The site considered here on Cas2, a bacterial CRISPR-associated endoribonuclease, poses a problem of mixed chemistry. Lysines line its helices, glutamates sit on its loops and a strand, and aromatic rings and prolines lie among them. An antibody has to accommodate both signs of charge while covering the nonpolar surface in between.

The target sequence: MFYLVCFDIVDDSSRQKVAKALKGYGTRVQKSVFECPELTEKQFLKLKEKMEGLIDSGEDSVRYYRLCGQCLPQCELSGFGERPQKRNYKVL

The starting antibody Fv: VH: QVQLVQSGAEVKKPGASVKVSCKAFGYIFTGFYMHWVRQAPGQGLEWVGWIRADNGDTNYAQKFQGRVTMTRDTSISTAYMELSRLRSDDTAVYYCARGLSPQGGYSIWGQGTMVTVSS VL: DIQMTQSPSSVSASVGDRVTIACRASESTDNPLNWYQQRPGKAPQLLIYADDTSDSGVPSRFSGSGSGTDFTLTINSLQPEDFATYYCQQSDESSTTFGGGTKLEIK

Predicted complex (target, then binder):
């Protein structure tokens, strides 16, 4: 499944660790935004567990938006960059 | 099922070029990076480069800059690696591999294509 | 470029043993480390990515750990199918480097 992962992390060291972890799952498309084109449910839960271990739940947030195959082609881009992948399928 | 199927073995003379193909099955080809990795007989793994299937952007290992060209044809879900000015130390198995990101994580590999360069 | 040093280069072990394989990067980066298994005559297969995340279908006896420059792959309770060569891999934006490999042989 395709996940758009957005984060708002106060501490610089924690933010760097969050970004490092997300590089293993997807591509950074903006400073605090990653596109993770194919995660199984198990891989997504592992990513969540890793984020939860890195953040301060009192002041930080990470948002995980699961985008369906019919939603991806409707995404728009203004300015620099590229549109999200057409869709992300799990291997069943 | 998800798989990558590569073109057959090649025998080339020094100075020639080779073009290896990698056809993707069972997933949305344009959603992923395709990496190329080679392995000389009895040796370890060596990264050659990647191509981003959706837009054709490439990134090559410095060692191969100027000799390698990676392309793709999205209509047939196929990636290509062309290596020119071959020399005997280019003899290796060449693999394509699917990555989620530029930093690797190659979850699916082709079966490999043996390229032999000999006089 | 990052250099990856694996140790040991080979190890002999018995079925049921616990084995650890080390990978050291020449410098610390903020990029993830991945582990691969390659059986003789076969393509490599991803085991661990993002330092410690198992790929789909990888047995629980495989685990990755470490950070900075020092990383470890651990195999608990070796099985006959685990006798293979293991590679670590790390990337930055301009290059990707594999370790030299660790050959795991039956004792």
């Amino acid at each position: 499944m395709f996940y758009l992962v957005c984060f708002d992390i106060v501490d610089d060291s924690s933010r760097q660790k969050v970004a490092k972890a997300l590089k293993g799952y997807g591509t950074r498309v903006q400073k605090s935004v990653f596109e993770c084109p194919e995660l199984t449910e198990k891989q997504f839960l592992k990513l969540k567990e890793k984020m939860e271990g890195l953040i301060d739940s009192g002041e930080d947030s990470v948002r995980y938006y699961r985008l369906c195959g019919q939603c991806l082609p409707q995404c728009e881009l203004s300015g620099f960059g590229e549109r999200p992948q057409k869709r992300n399928y799990k291997v069943l | 099922q998800v798989q990558l199927v590569q073109s057959g073995a090649e025998v080339k003379k020094p100075g020639a070029s080779v073009k290896v193909s990698c056809k993707a099955f069972g997933y949305i080809f344009t959603g992923f990076y395709m990496h190329w990795v080679r392995q000389a007989p009895g040796q370890g793994l060596e990264w050659v480069g990647w191509i981003r299937a959706d837009n054709g952007d490439t990134n090559y290992a410095q060692k191969f800059q100027g000799r390698v060209t990676m392309t793709r044809d999205t209509s047939i879900s196929t990636a290509y690696m062309e290596l020119s000015r071959l020399r005997s130390d280019d003899t290796a198995v060449y693999y394509c591999a699917r990555g989620l990101s530029p930093q690797g994580g190659y979850s699916i590999w082709g079966q490999g294509t043996m390229v032999t360069v000999s006089s | 470029d990052i250099q990856m040093t694996q140790s040991p280069s080979s190890v002999s072990a018995s079925v049921g043993d616990r084995v650890t394989i080390a990978c050291r990067a020449s410098e610390s980066t903020d990029n993830p480390l991945n582990w691969y298994q390659q059986r003789p005559g076969k393509a490599p297969q991803l085991l661990i990515y993002a330092d410690d995340t198992s790929d789909s279908g990888v047995p629980s006896r495989f685990s990755g750990s470490g950070s900075g420059t020092d990383f470890t792959l651990t195999i608990n309770s070796l099985q006959p199918e685990d006798f293979a060569t293991y590679y670590c891999q790390q990337s930055d934006e301009s290059s990707t480097t594999f370790g030299g490999g660790t050959k795991l042989e039956i004792k």

Antibody residues carry H: or L: for the heavy or light chain, numbered sequentially along each, and residues without a prefix belong to Cas2. All structures here are computed, so every effect on binding is a prediction and none is a measurement. Each variant is made from the working design, the best so far. At first that is the starting Fv, which has no reliable placement on Cas2.

## Variant 1: L:Ala50

The change is L: alanine 50 to glutamine, in CDR-L2, where the alanine has no assignable partner. The variant ranks lower and is dropped. With the longer, polar side chain, the antibody's position remains uncertain.

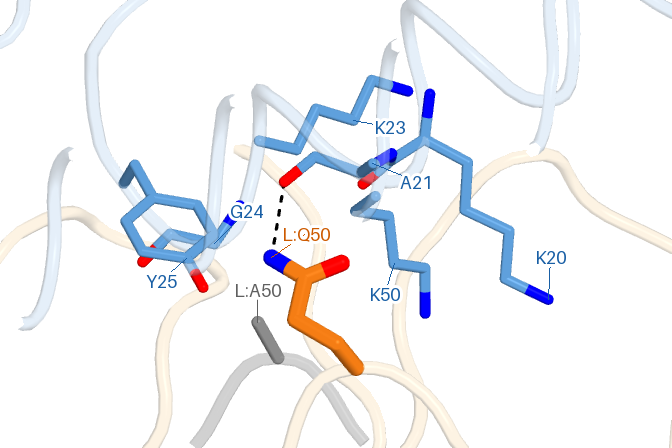
L: alanine 50 to glutamine near Cas2 Gly24, Tyr25 and Lys50, with the old side chain gray, the new one orange and target residues blue. Throughout, dashed lines are the polar contacts of just the one model drawn; the text follows the consensus of the predictions, so the two can differ.

## Variant 2: H:Gln103, L:Ala50 and L:Thr53

H: glutamine 103 to aspartate in CDR-H3 joins L: alanine 50 to tyrosine and L: threonine 53 to tyrosine in CDR-L2, all at positions with unknown contacts. The set is predicted to be damaging. Tyrosines are common in antibody interfaces, but no dependable interface forms here.

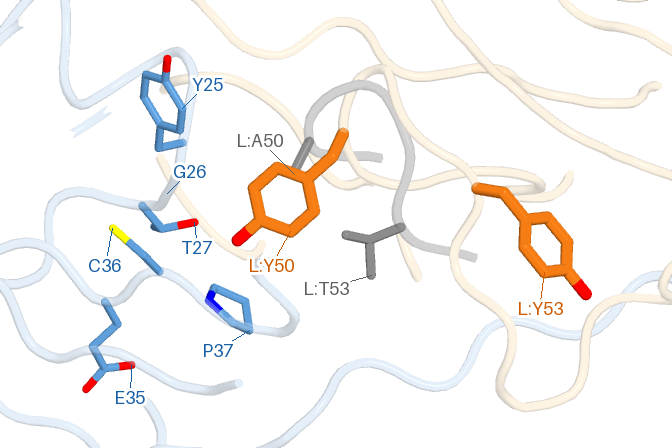
Tyrosines replacing L:Ala50 and L:Thr53, with Cas2 Tyr25, Thr27 and Pro37 and the old binder overlaid on the new pose.

## Variant 3: L:Asn31 and L:Pro32

Two CDR-L1 neighbors without established partners change: L: asparagine 31 to tyrosine and L: proline 32 to glutamate. The pair ranks lower. Removing a proline can loosen a loop, though the model is too uncertain to support that explanation.

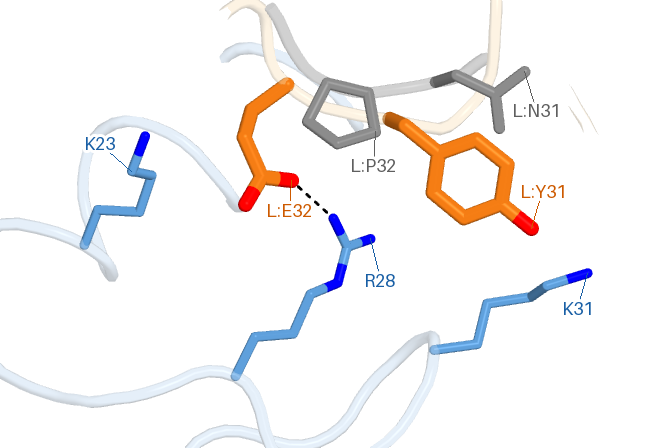
Tyrosine and glutamate replacing L:Asn31 and L:Pro32, with Cas2 Lys23, Arg28 and Lys31 and the old binder overlaid on the new pose.

## Variant 4: H:Leu100 and L:Asp52

H: leucine 100 to lysine adds a charge to CDR-H3, while L: aspartate 52 to glutamate lengthens an acid in CDR-L2. Together they are predicted to be damaging. There are no trustworthy contacts, before or after, to say why.

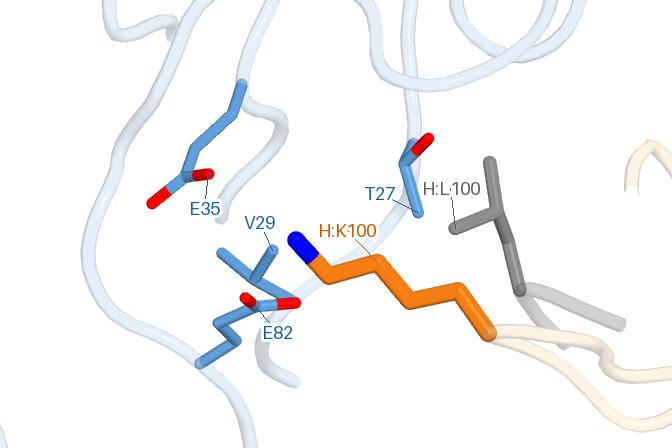
Lysine replacing H:Leu100, with Cas2 Thr27, Glu35 and Glu82 and the old binder overlaid on the new pose.

## Variant 5: H:Gly31, L:Asn31 and L:Asp51

This variant combines H: glycine 31 to serine in CDR-H1, L: asparagine 31 to tryptophan in CDR-L1 and L: aspartate 51 to glutamine in CDR-L2. It ranks lower than the start. More bulk and less negative charge leave the docking unresolved.

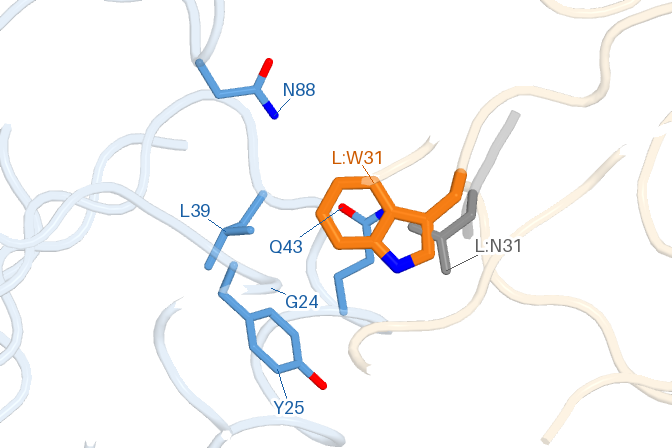
Tryptophan replacing L:Asn31, with Cas2 Tyr25, Leu39 and Gln43 and the old binder overlaid on the new pose.

## Variant 6: H:Phe32, L:Asp52 and L:Thr53

H: phenylalanine 32 to proline removes an aromatic ring from CDR-H1, while L: aspartate 52 to histidine and L: threonine 53 to aspartate move an acid along CDR-L2. The combination is predicted to be damaging. It finds no clear pose, and no single change can be blamed.

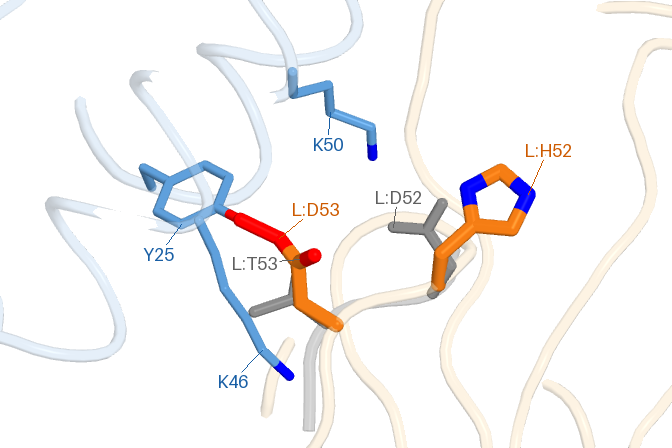
Histidine and aspartate replacing L:Asp52 and L:Thr53, with Cas2 Tyr25, Lys46 and Lys50.

## Variant 7: H:Arg98 and L:Asp52

H: arginine 98 to lysine keeps a positive charge in CDR-H3, and L: aspartate 52 to tryptophan trades an acid for a large ring. The result ranks lower, with its placement as doubtful a guide to contacts as the start's.

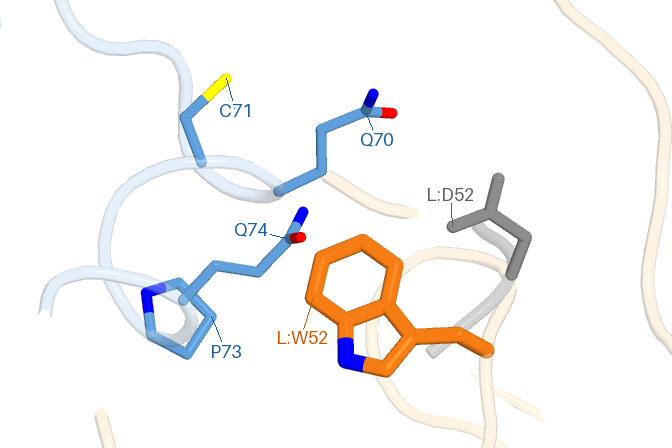
Tryptophan replacing L:Asp52, with Cas2 Gln70, Pro73 and Gln74 and the old binder overlaid on the new pose.

## Variant 8: L:Thr53

L: threonine 53 to histidine swaps a small hydroxyl-bearing side chain, its partners unknown, for an imidazole. This alone is predicted to be damaging. The position may prefer something compact, but no reliable structure confirms it.

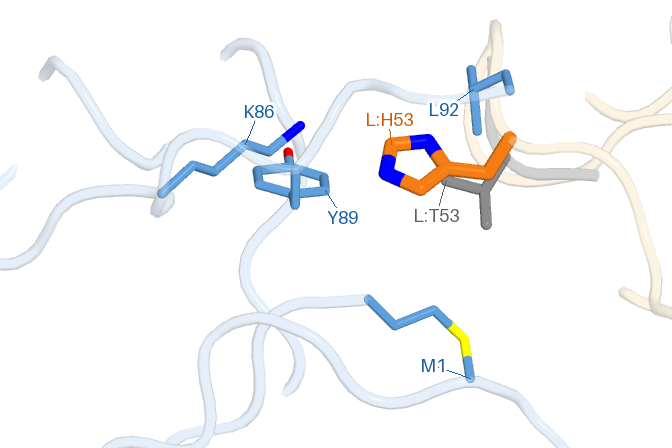
Histidine replacing L:Thr53, with Cas2 Met1, Lys86 and Tyr89 and the old binder overlaid on the new pose.

## Variant 9: H:Leu100

H: leucine 100 to serine makes a greasy CDR-H3 position small and polar. The variant ranks lower, with no credible pose to explain it. The starting Fv is still the working design.

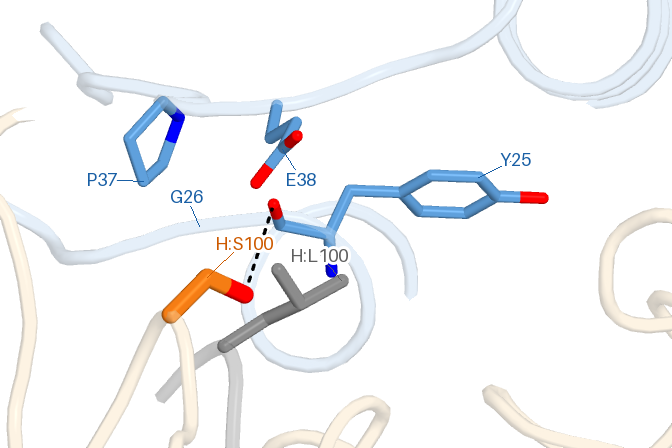
Serine replacing H:Leu100, with Cas2 Tyr25, Gly26, Pro37 and Glu38.

## Variant 10: H:Asp54 and L:Asp55

H: aspartate 54 to arginine in CDR-H2 and L: aspartate 55 to glutamine in CDR-L2 remove two acids with no assignable partners. The variant ranks far higher and becomes the working design.

The antibody now has a defined pose. H:Arg54 forms a salt bridge with Glu82 and a hydrogen bond to Gln85, lying against both, although the like charge of Arg87 is close. L:Gln55 only grazes Gln43. An aspartate facing Glu82 would be repelled, so the charge reversal is a plausible cause, but neither change is tested alone.

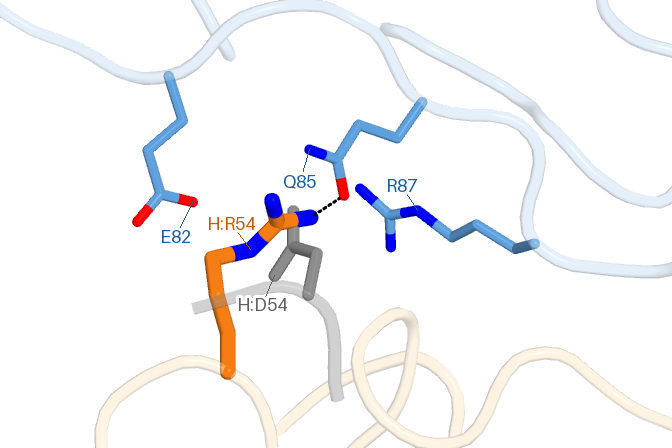
Arginine replacing H:Asp54, with Cas2 Glu82, Gln85 and Arg87.

## Variant 11: L:Tyr49 and L:Asp52

The changes are L: tyrosine 49 to glutamine and L: aspartate 52 to glutamate. The framework tyrosine rests against Tyr25 and Gln43, hydrogen bonding to the latter, and the aspartate forms salt bridges with Lys46 and Lys50.

This pair is predicted to be severely damaging and is discarded. The defined pose is lost. Glutamine probably cannot replace the ring's broad surface, and glutamate may hold its charge too far out; either could be responsible.

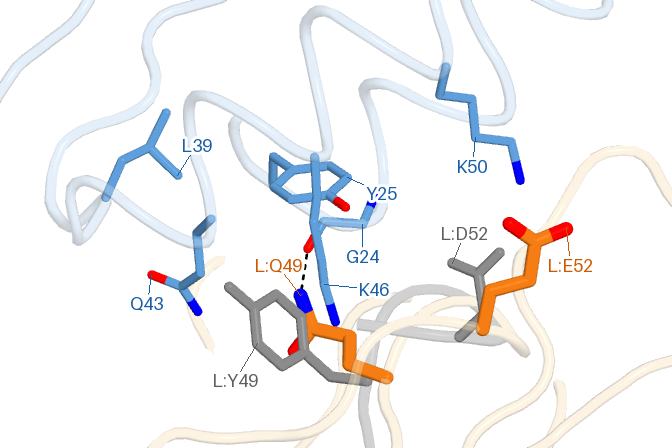
Glutamine and glutamate replacing L:Tyr49 and L:Asp52, with Cas2 Tyr25, Gln43, Lys46 and Lys50.

## Variant 12: H:Arg52, L:Pro32 and L:Thr53

H: arginine 52 to asparagine in CDR-H2 comes with L: proline 32 to aspartate and L: threonine 53 to lysine. The arginine pairs with Glu82 and the proline covers Gly24. The threonine hydrogen bonds to Tyr25 while nestling against it, Gln43 and Lys46.

The variant ranks far lower and can no longer be placed reliably. A lysine beside Lys46 and Lys50 could be repelled, though the other changes also remove interacting side chains.

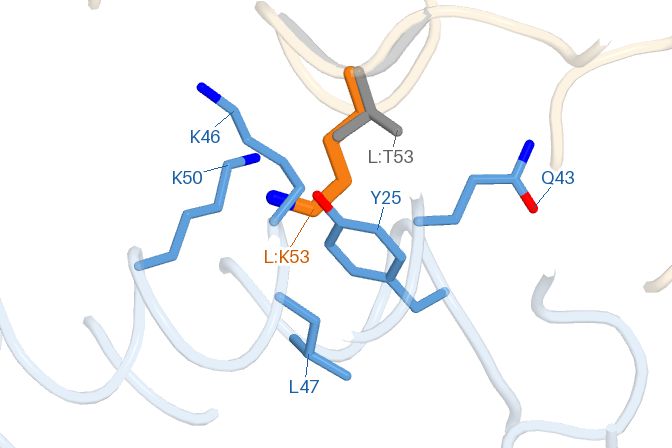
Lysine replacing L:Thr53, with Cas2 Tyr25, Lys46 and Lys50 and the variant overlaid on the earlier pose.

## Variant 13: H:Leu100

H: leucine 100 to alanine trims a side chain that touches Pro37 and Arg87. The change is predicted to be tolerated, ranking about level, and is not carried forward.

Alanine still meets Pro37, and its backbone hydrogen bonds to Thr27. Among other adjustments, H:Arg54 gains a salt bridge with Glu35 while L:Thr29 loses a backbone hydrogen bond to Lys20. Gains and losses may simply cancel.

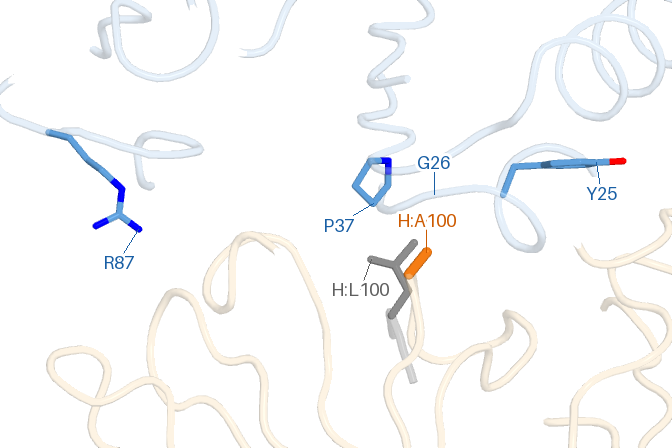
Alanine replacing H:Leu100, with Cas2 Tyr25, Gly26, Pro37 and Arg87.

## Variant 14: H:Leu100 and L:Pro32

H: leucine 100 to phenylalanine enlarges the residue beside Pro37 and Arg87, and L: proline 32 to valine alters the one on Gly24. The ranking hardly moves, so the working design stays.

Phenylalanine lies along Gly24, Tyr25 and Gly26, with a backbone hydrogen bond to Arg87, and valine touches Lys23 and Gly24. However, H:Phe32 loses its packing against Glu38, as does L:Tyr49 against Gln43. The added bulk seems only to redistribute contact.

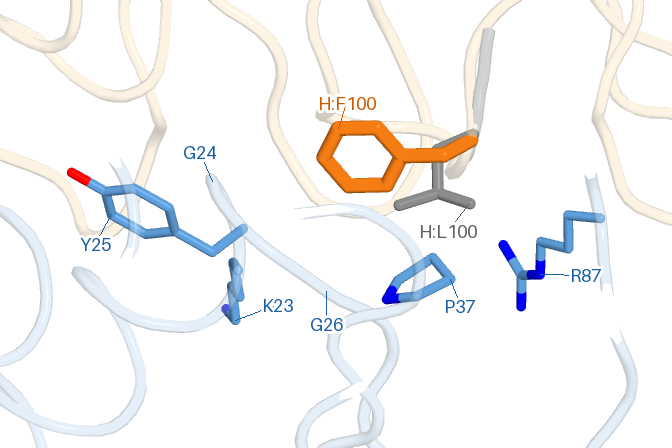
Phenylalanine replacing H:Leu100, with Cas2 Gly24, Tyr25, Gly26 and Arg87.

## Variant 15: H:Gly31

H: glycine 31 to leucine adds a side chain where the backbone hydrogen bonds to Arg87. It is predicted to be advantageous and enters the working design.

Leucine reaches Phe2 and the pose shifts. H:Phe32 now meets Pro37, H:Arg54 pairs with Glu35 and L:Pro32 touches Lys23, while H:Ile28 leaves Lys86, Arg87 and Tyr89. Covering a nonpolar ring probably helps, though the repositioning may matter too.

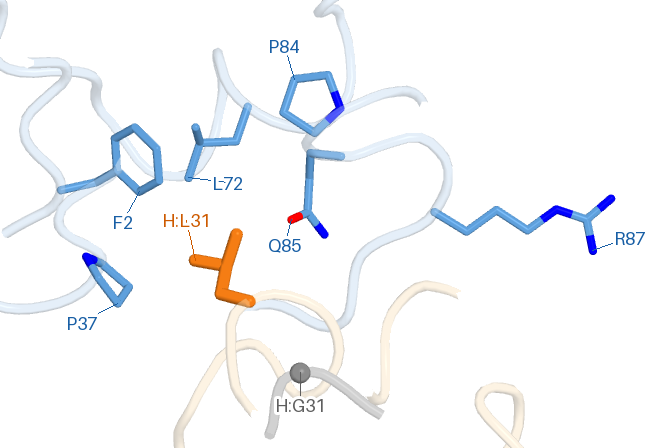
Leucine replacing H:Gly31, with Cas2 Phe2, Pro37, Pro84 and Arg87.

## Variant 16: H:Arg52, H:Leu100 and L:Thr29

H: arginine 52 to lysine and H: leucine 100 to proline accompany L: threonine 29 to aspartate in CDR-L1. In the shifted pose, the old residues make only glancing contact: arginine with Thr27 and Glu82, leucine with Gly24, Gly26, Thr27 and Pro37, and threonine with Lys20.

The variant ranks higher, and all three changes are kept. H:Pro100 fits against Tyr25 and Pro37, with a backbone hydrogen bond to Thr27. H:Lys52 has no consistent partner, and L:Asp29 merely brushes Lys20. Elsewhere, H:Leu31 gains Pro37 and Pro84, and H:Ile28 gains Gln85. Proline may hold CDR-H3 in a suitable shape, but its share of the improvement cannot be separated.

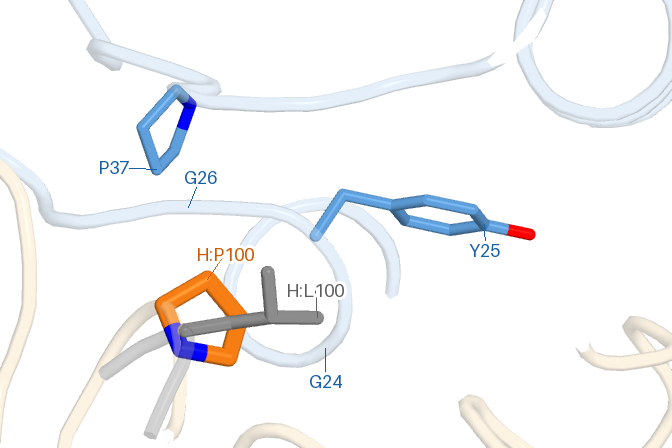
Proline replacing H:Leu100, with Cas2 Gly24, Tyr25, Gly26 and Pro37.

## What Cas2 wants from a binder

Variant 16 is the best overall, ranking far above the start with a confidently predicted interface. It differs from the start at H:Leu31, H:Lys52, H:Arg54, H:Pro100, L:Asp29 and L:Gln55.

Its sequence: VH: QVQLVQSGAEVKKPGASVKVSCKAFGYIFTLFYMHWVRQAPGQGLEWVGWIKARNGDTNYAQKFQGRVTMTRDTSISTAYMELSRLRSDDTAVYYCARGPSPQGGYSIWGQGTMVTVSS VL: DIQMTQSPSSVSASVGDRVTIACRASESDDNPLNWYQQRPGKAPQLLIYADDTSQSGVPSRFSGSGSGTDFTLTINSLQPEDFATYYCQQSDESSTTFGGGTKLEIK

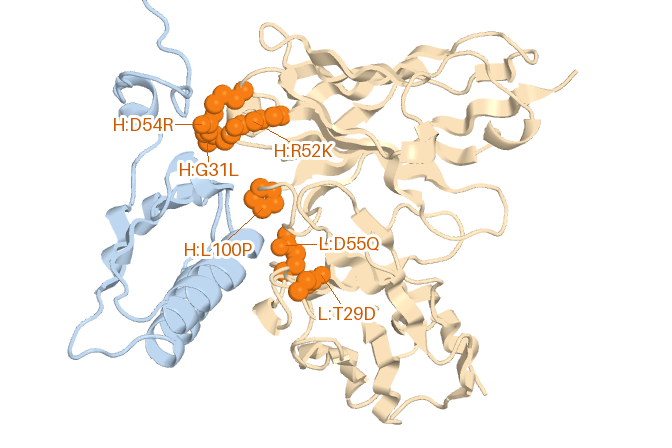
The final complex, with Cas2 pale blue, the antibody pale orange and side chains that differ from the start as orange spheres.

The predictions favor charges matched patch by patch: positive H:Arg54 and H:Arg98 against Glu35 and Glu38 respectively, and the short acid L:Asp52 against Lys46 and Lys50. They also favor nonpolar cover around Pro37, supplied by H:Leu31, H:Phe32 and H:Pro100, with the leucine extending to Phe2 and Pro84. At H:100, backbone fit may matter more than size. Around Tyr25 and Gln43, the favored arrangement is aromatic L:Tyr49, small L:Ala50 and compact, hydrogen-bonding L:Thr53.

The predictions argue against an acid at H:54, bulky or charged residues at L:53, a longer side chain at L:50, and replacing L:Tyr49 and L:Asp52 together. Most of these cautions rest on combined changes or uncertain poses, so they are best read as tendencies.